# Redesigning a nanobody against a carboxypeptidase regulatory-like domain

The target is a carboxypeptidase regulatory-like domain-containing protein from Planctomycetota. The starting binder is a nanobody (VHH) of 112 residues, which has no reliably predicted position on the target. All structures and outcomes here are computed, and none has been tested in the laboratory.

Target sequence: MWPVVLCGLLLAAMSGCGQAPAGDAPDGKLVSVKGQALFLDKPIPKATVTFHPLAVADNKAKTPFAVVKEDGTFLLTTYRPEDGAPAGEYSVTVSWFKPAKGTSADDGIGEELLPAKYQRPESSGLKVTVKADSSEAVVLKLTR

Starting nanobody: EVQLVESGGGLVQAGGSLRLSCVASGITIGFNMMAWYRQPPGNERDWVATIAGINTNYADSVKGRFTVSRDNAKNTLYLQMNSLEPEDTATYYCWDDFNKIWGQGTLVTVSS

The predicted pose of the binder on its target:
């Protein structure tokens, strides 16, 4: 009995998106980074997680990001979807917008559902180290 | 019944501009992680740009010339392409990473 879910994940991985490393990661090797984001111990699906490099040498530094899945897990993206992040130290921000109803067509941005401190690198209190040789799972437990 | 349909491709002279559209049906794109890819004739599909929430990233070859955006009311992803070069000639595809689906592609030809 082959799990169809695993075949679906393999098909996504084999669709050519992010599977063949290409030369558009100029600053070095990307490390696969998976994590989980929770607010008050519950998943925050569709929240955006952003990793702000602490050691910025110049304006070429990229800001890895992810969209939280339904089960609260996420995989970081720097260039291609879910291709990981450079090794380094990061301050993490999280935004979780309520879908706006009846608002402008442009961005569809609604109300922020998380405490304001989580949207600024200097106030979030969320720090993560991405190691070059391996990446431990990142757990972001957000509170009031 | 879930699909992404690209449009807006065509023939354009070098230095010109085009705006590609990717209309989603059967799903709501919302703040999904989505991307544009392109496949030059006789080559593999290359990454162009990614958008997730308000975050965007671009391939170095298009940075400063291309802009990815979306209009959630129209359930549409856009790629604004300026200062086009012959090397930008390709079939352009949109990708919804949340639902793991590709569009059908739209051909862009840039003549010198």
């Amino acid at each position: 009995m082959w799990p169809v879910v695993l075949c679906g994940l393999l098909l996504a991985a084999m669709s050519g998106c992010g599977q063949a490393p290409a030369g558009d990661a100029p600053d070095g090797k990307l490390v696969s980074v998976k994590g989980q984001a929770l607010f008050l111990d519950k998943p925050i699906p569709k929240a955006t997680v952003t990793f702000h490099p602490l050691a910025v040498a110049d304006n070429k530094a990229k800001t890895p990001f992810a969209v939280v899945k339904e089960d609260g897990t996420f995989l970081l993206t720097t260039y291609r979807p879910e291709d990981g992040a450079p090794a380094g130290e990061y301050s993490v921000t999280v935004s979780w917008f309520k879908p706006a109803k009846g608002t402008s067509a442009d961005d569809g941005i609604g109300e922020e559902l998380l405490p304001a401190k989580y949207q600024r690198p200097e106030s979030s209190g969320l720090k993560v180290t991405v190691k070059a040789d391996s990446s431990e799972a990142v757990v972001l437990k957000l509170t009031r | 019944e879930v699909q992404l349909v690209e449009s807006g491709g065509g023939l354009v002279q070098a230095g010109g501009s085009l705006r590609l559209s990717c209309v989603a049906s059967g799903i709501t794109i919302g703040f999904n992680m989505m991307a544009w890819y392109r496949q030059p004739p006789g080559n593999e599909r290359d990454w162009v740009a990614t958008i997730a929430g308000i975050n965007t990233n671009y391939a170095d070859s298009v940075k400063g010339r291309f802009t990815v955006s979306r209009d959630n009311a129209k359930n549409t992803l856009y790629l604004q392409m300026n200062s086009l070069e012959p090397e930008d000639t390709a079939t352009y595809y949109c990708w919804d990473d949340f639902n793991k689906i590709w569009g059908q592609g739209t051909l862009v030809t840039v003549s010198s």

Residues are numbered sequentially along each chain, not by an antibody scheme. Every swap is in the nanobody, and each trial is built on and compared with the parent, the best design so far.

Trial 1. N32D puts a negative charge in CDR1, and A52V enlarges a small side chain in CDR2. With the parent unplaced, neither old residue has dependable contacts. The double mutant should bind less avidly than the parent. It too finds no settled position, so no contacts explain the decline, and both swaps are dropped.

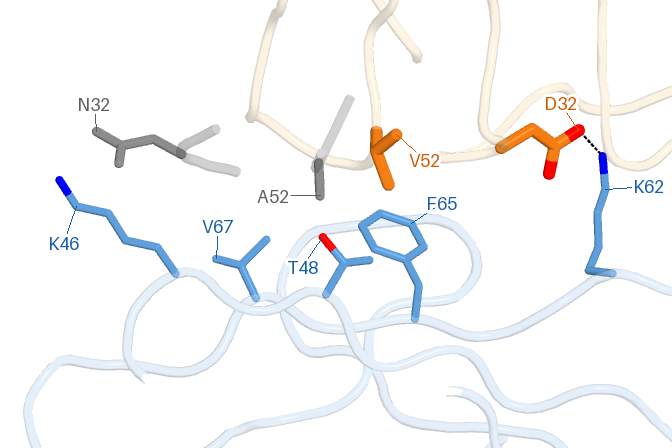
Swaps A52V and N32D near target K46, T48, K62, F65 and V67, with old side chains gray, new ones orange and target residues blue. In every panel, a dashed line is a polar contact in that particular model; some don't hold up in repeat predictions, and the text doesn't count them.

Trial 2. N55H brings an imidazole ring to CDR2, while F98S removes a phenyl ring from CDR3. Again, the old residues have no defined partners. Introducing the pair is predicted to raise binding. The nanobody now docks, with H55 hydrogen-bonding to target T50 and resting against T50 and F65, while S98 makes no lasting contact. The histidine may supply a foothold, although its effect cannot be separated from that of the serine. This design becomes the parent.

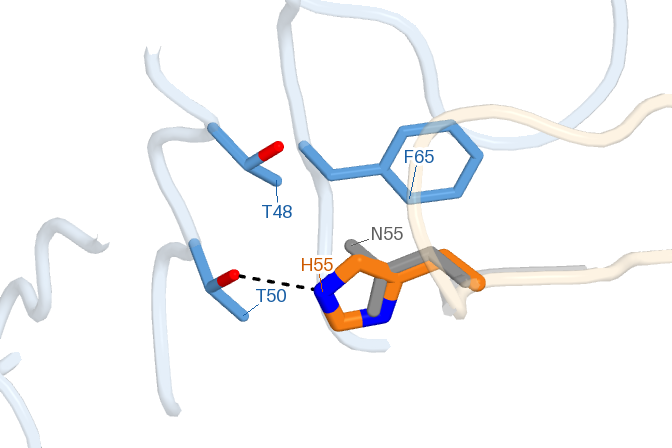
Swap N55H with target T48, T50 and F65.

Trial 3. A35K replaces a CDR1 methyl group that lies against target P81 with a long, charged chain. The swap makes predicted binding much weaker. The defined docking is lost, probably because lysine is too large and polar for a close fit against proline. A35 stays.

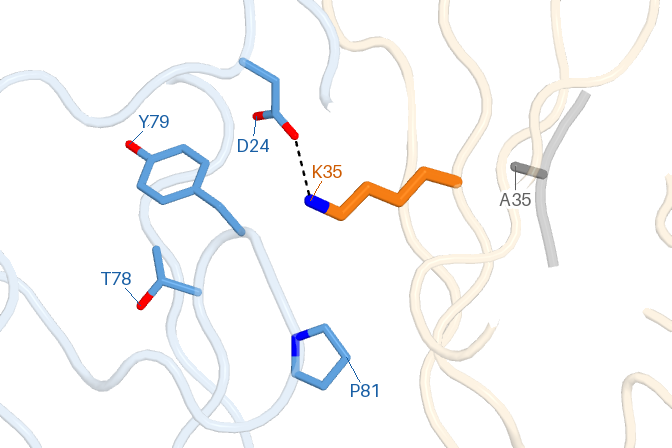
Swap A35K with target D24, T78, Y79 and P81.

Trial 4. T28D makes a CDR1 position acidic where threonine has no regular contact with the target. In the predicted ranking, the variant outperforms the parent. D28 has no steady partner either, so the contacts do not account for the gain. The swap is carried forward.

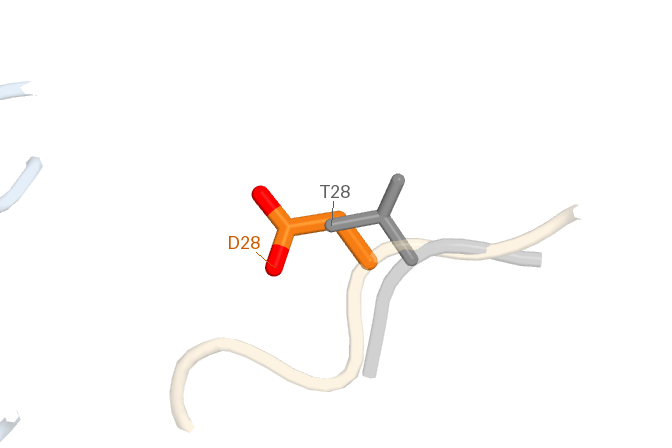
Swap T28D, with no target residue close enough to draw.

Trial 5. N57W changes a CDR2 asparagine that hydrogen-bonds to the backbone of target T78 and leans on Y79. The mutant should bind far less avidly than the parent. It cannot be placed with confidence, which suggests that the broad, rigid indole does not fit beside this target loop. N57 is retained.

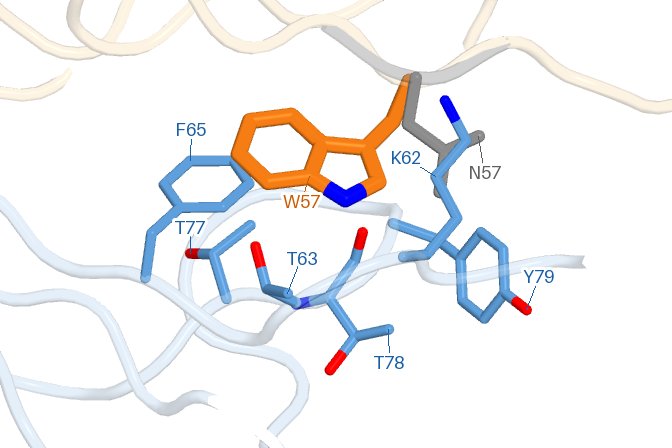
Swap N57W, laid onto the parent's pose, with target K62, T63, F65, T77, T78 and Y79.

Trial 6. A35T in CDR1, H55Y and N57D in CDR2, and D97Q in CDR3 are made together. In the parent, A35 touches target P81, H55 meets T50 and F65, and N57 meets T78 and Y79. D97 lies against P81 and the similarly charged E82. Introducing the set is expected to lower binding sharply. No dependable arrangement survives, and with four contacts disturbed at once, no single swap can be blamed. All are discarded.

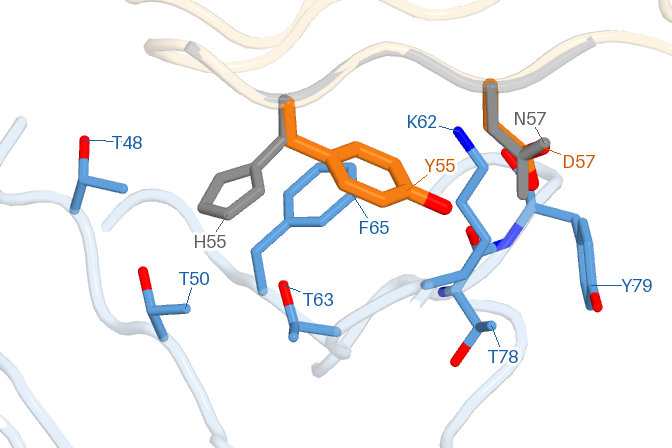
Swaps H55Y and N57D, laid onto the parent's pose, with target T48, T50, K62, T63, F65, T78 and Y79.

Trial 7. K100Q neutralizes a CDR3 lysine that forms a salt bridge with target E82. Predicted binding is about the same. Q100 has no persistent partner, while nanobody W95 gains a contact with target P81. Either the bridge is worth little, as is common for ion pairs exposed to water, or the new contact offsets it. The parent keeps K100.

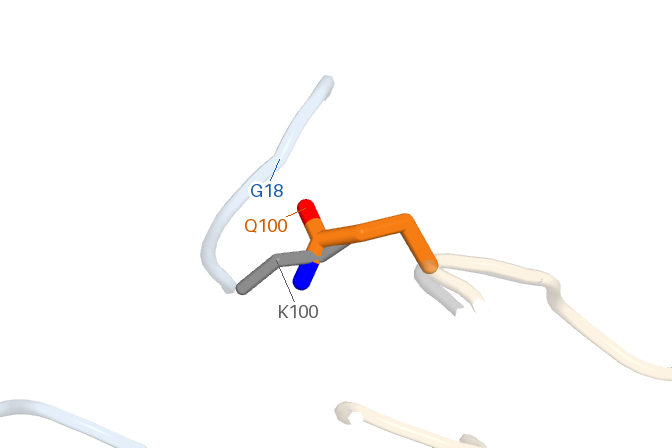
Swap K100Q near target G18, with the old binder laid onto the new pose.

Trial 8. S98F restores the original CDR3 phenylalanine in place of a serine that stays clear of the target. The variant is predicted to outperform the parent. The nanobody shifts, and F98 settles against target K46, K69 and E70. Nanobody D28 gains a backbone hydrogen bond to K46, although K100 now approaches the positive K69. Lysine and glutamate have hydrocarbon stems beneath their charged tips, and these probably offer the ring a nonpolar surface. F98 is kept, and its success hints that H55 drove the gain in trial 2.

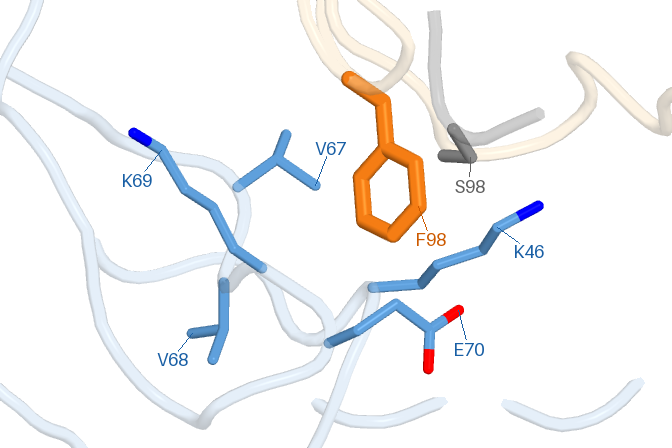
Swap S98F with target K46, V67, V68, K69 and E70.

Trial 9. F98V exchanges that ring, seated on target K46, K69 and E70, for a short, branched side chain. The mutant should bind much less avidly. V98 makes no steady contact and the nanobody moves, so that its D28 loses target K46 and its F31 leaves F97 and A105. New framework contacts, from Y37 to target A20 and P21 and from W47 to the Y79 backbone, do not compensate. Valine seems too short to span the site, and F98 stays.

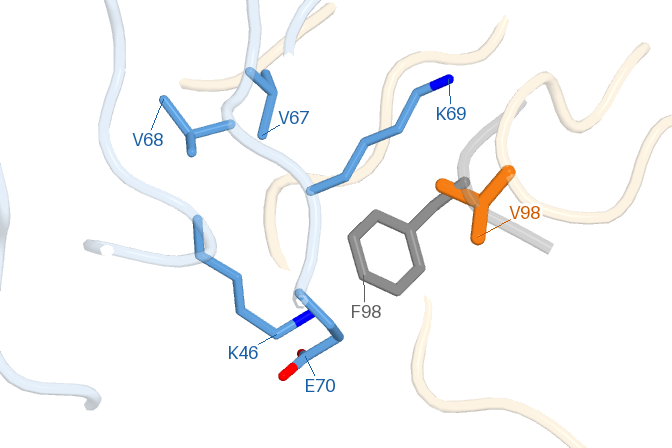
Swap F98V with target K46, V67, V68, K69 and E70.

Trial 10. D97E lengthens the CDR3 acid beside target P81 and E82, and F98Y adds a hydroxyl to the ring on K46, K69 and E70. Together they are predicted to lower binding greatly. The complex loses its defined geometry. The longer acid might press closer to E82, or the hydroxyl might lack room, but the trial cannot distinguish these causes. Neither swap is kept.

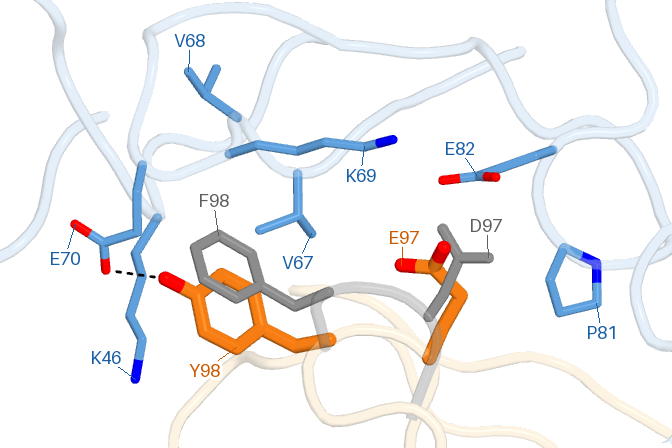
Swaps F98Y and D97E with target K46, V67, V68, K69, E70, P81 and E82.

Trial 11. F31L trims a CDR1 ring that contacts target F97, P99 and A105. The swap makes predicted binding stronger. The nanobody shifts again, and L31 lies against target K46. A smaller, still hydrophobic side chain may let CDR1 settle more comfortably there, even at the cost of the old contacts. L31 passes into the parent.

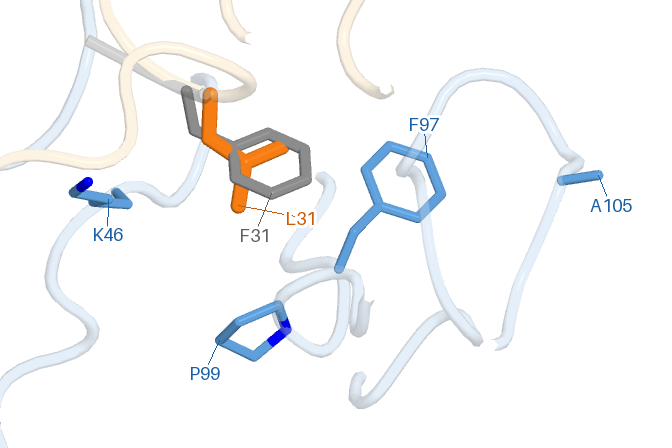
Swap F31L with target K46, F97, P99 and A105.

Trial 12. N32D is now made alone, at a CDR1 asparagine that hydrogen-bonds to target K46. The variant is predicted to roughly match the parent. D32 forms a salt bridge with K46, but nanobody W95 and D97 both lose touch with target P81. The gain and losses may cancel, and the parent is unchanged.

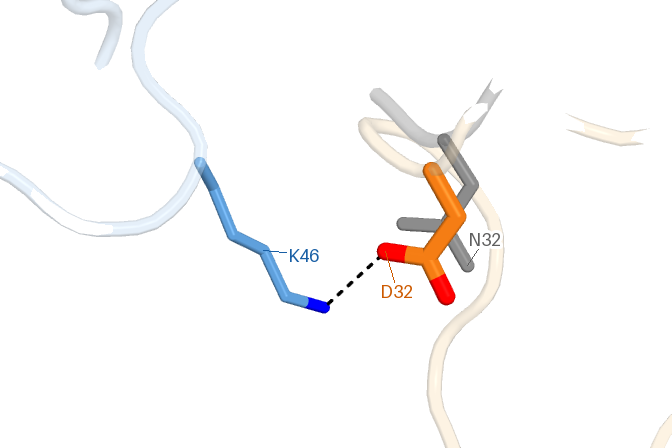
Swap N32D with target K46.

Trial 13. F98L substitutes leucine for the CDR3 ring, which now touches target V67 as well as K46, K69 and E70. The mutant should bind far less avidly than the parent. L98 only grazes K46, and the backbone bond from nanobody D28 to K46 disappears, although framework W47 gains a bond to the target's Y79 backbone. As with valine, hydrophobicity alone seems insufficient without the ring's reach and flat face. F98 remains.

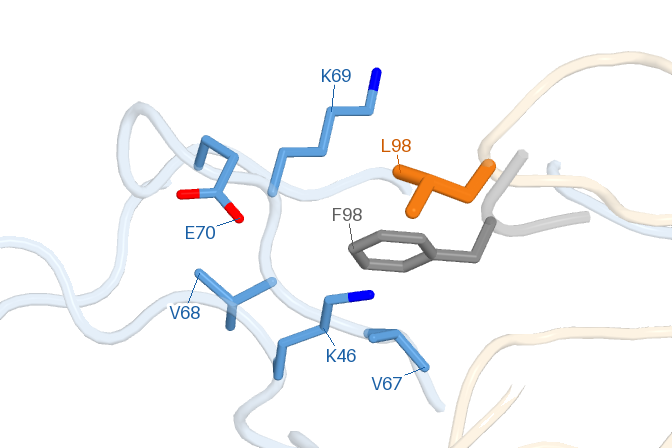
Swap F98L with target K46, V67, V68, K69 and E70.

Trial 14. L31F and N57F place rings in CDR1 and CDR2. The parent's L31 touches target K46, while N57 hydrogen-bonds to K62 and the T78 backbone and rests on Y79. Introducing both is expected to lower binding steeply. No trustworthy docking remains. Earlier parents docked with F31, and N57W also disrupted the complex, so the ring at 57 is the likelier cause, though it is not isolated here. Both swaps are dropped.

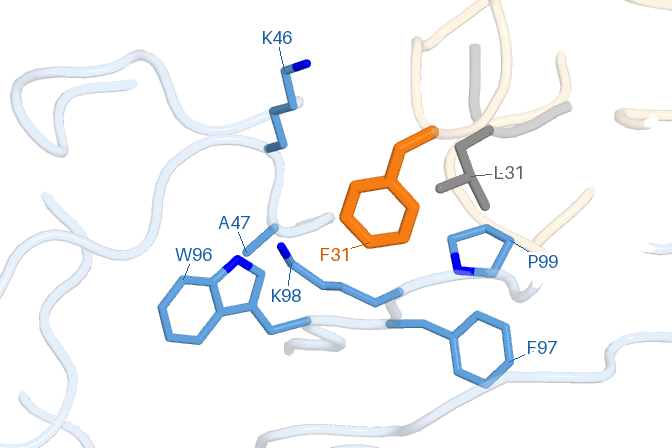
Swap L31F with target K46, A47, W96, F97, K98 and P99.

Trial 15. D28F and N32D in CDR1 are combined with H55N and N57L in CDR2. In the parent, the D28 backbone and N32 both hydrogen-bond to target K46. H55 meets T50 and F65, and N57 meets K62, T78 and Y79. The set makes predicted binding stronger. In a shifted position, F28 lies on target G108 and I109, D32 pairs with K46, N55 touches F65, and L57 nestles against F65, T78 and Y79. Nanobody L31 gains target F97 and I109, M33 trades F65 and T77 for V67, and A35 leaves P81. Added nonpolar contact in both loops plausibly outweighs the lost hydrogen bonds, but no one swap can take the credit. All four are carried forward.

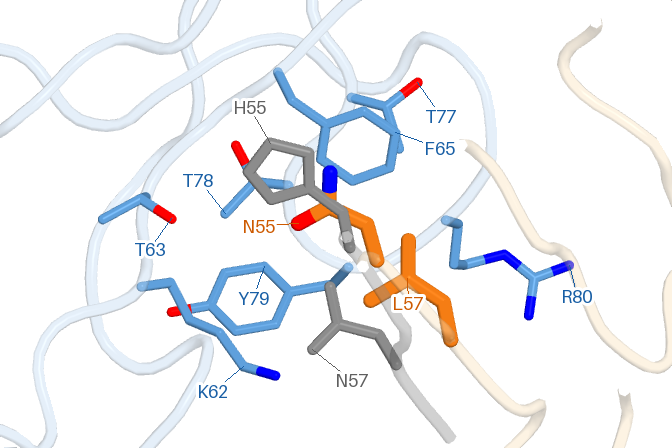
Swaps N57L and H55N with target K62, T63, F65, T77, T78, Y79 and R80.

Trial 16. A52F enlarges the CDR2 alanine that sits against target F65. The variant is predicted to fall far short of the parent. It has no stable placement, probably because the space beside F65 admits little more than a methyl group. The decline with valine in trial 1 is consistent with this, though that trial included a second swap. A52 stays.

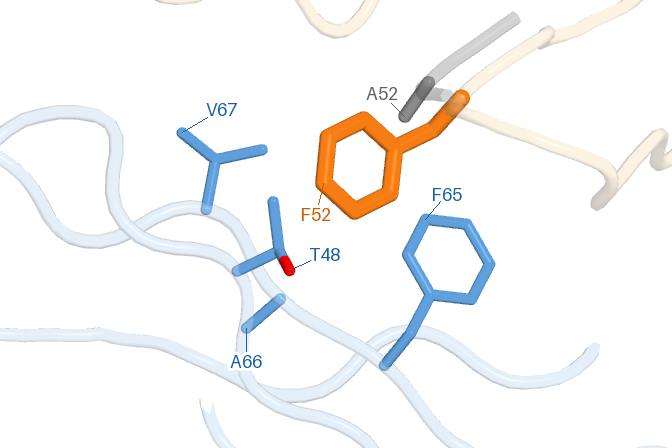
Swap A52F with target T48, F65, A66 and V67.

Trial 17. D32Y replaces the CDR1 aspartate that forms a salt bridge with target K46. The mutant should bind much less avidly, and its position on the target becomes uncertain. Since neutral asparagine served about as well as aspartate in trial 12, the bulk of tyrosine is a likelier cause than the lost charge. D32 is retained.

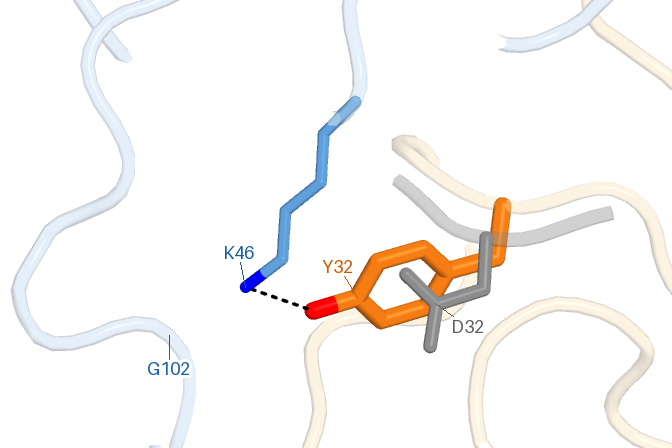
Swap D32Y with target K46 and G102.

The best design overall comes from trial 15. It has a confidently modelled interface and is predicted to bind far better than the start, from which it differs by T28F, F31L, N32D and N57L.

Final nanobody: EVQLVESGGGLVQAGGSLRLSCVASGIFIGLDMMAWYRQPPGNERDWVATIAGINTLYADSVKGRFTVSRDNAKNTLYLQMNSLEPEDTATYYCWDDFNKIWGQGTLVTVSS

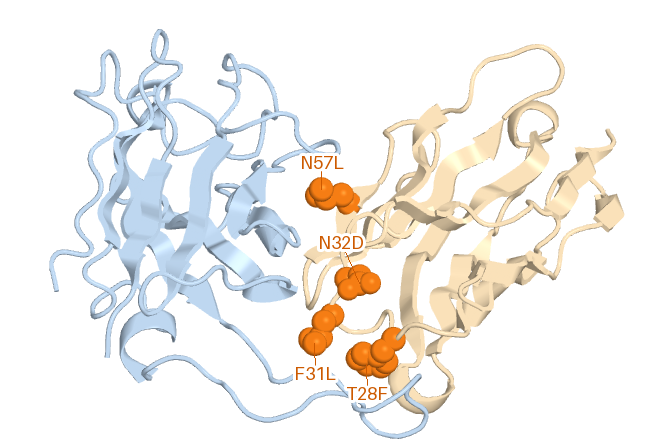
The final complex, with the target pale blue, the nanobody pale orange and side chains that differ from the start shown as orange spheres.

The predictions favor a binder that surrounds target K46 with complementary side chains. Phenylalanine at nanobody position 98 covers target P45, K46, K69 and E70. A compact polar residue at 32, aspartate or asparagine, meets the lysine's tip. Leucine at 31 bridges K46 to F97, P99 and I109, and F28 extends this nonpolar patch over G108 and I109, although its own contribution is not isolated.

Around target F65, T78 and Y79, the predictions favor modest side chains: alanine at nanobody position 52, asparagine or histidine at 55, and leucine or asparagine at 57. Nanobody M33 and W47 flank target P81, and N72 touches D107. Charge pairing appears secondary to fit. Nanobody D97 pairs with target K69 but lies near the acidic E82, and K100 remains close to the positive K69. The changes to avoid, on these predictions, are aromatic rings at 32, 52 or 57, lysine at 35, and smaller side chains in place of F98.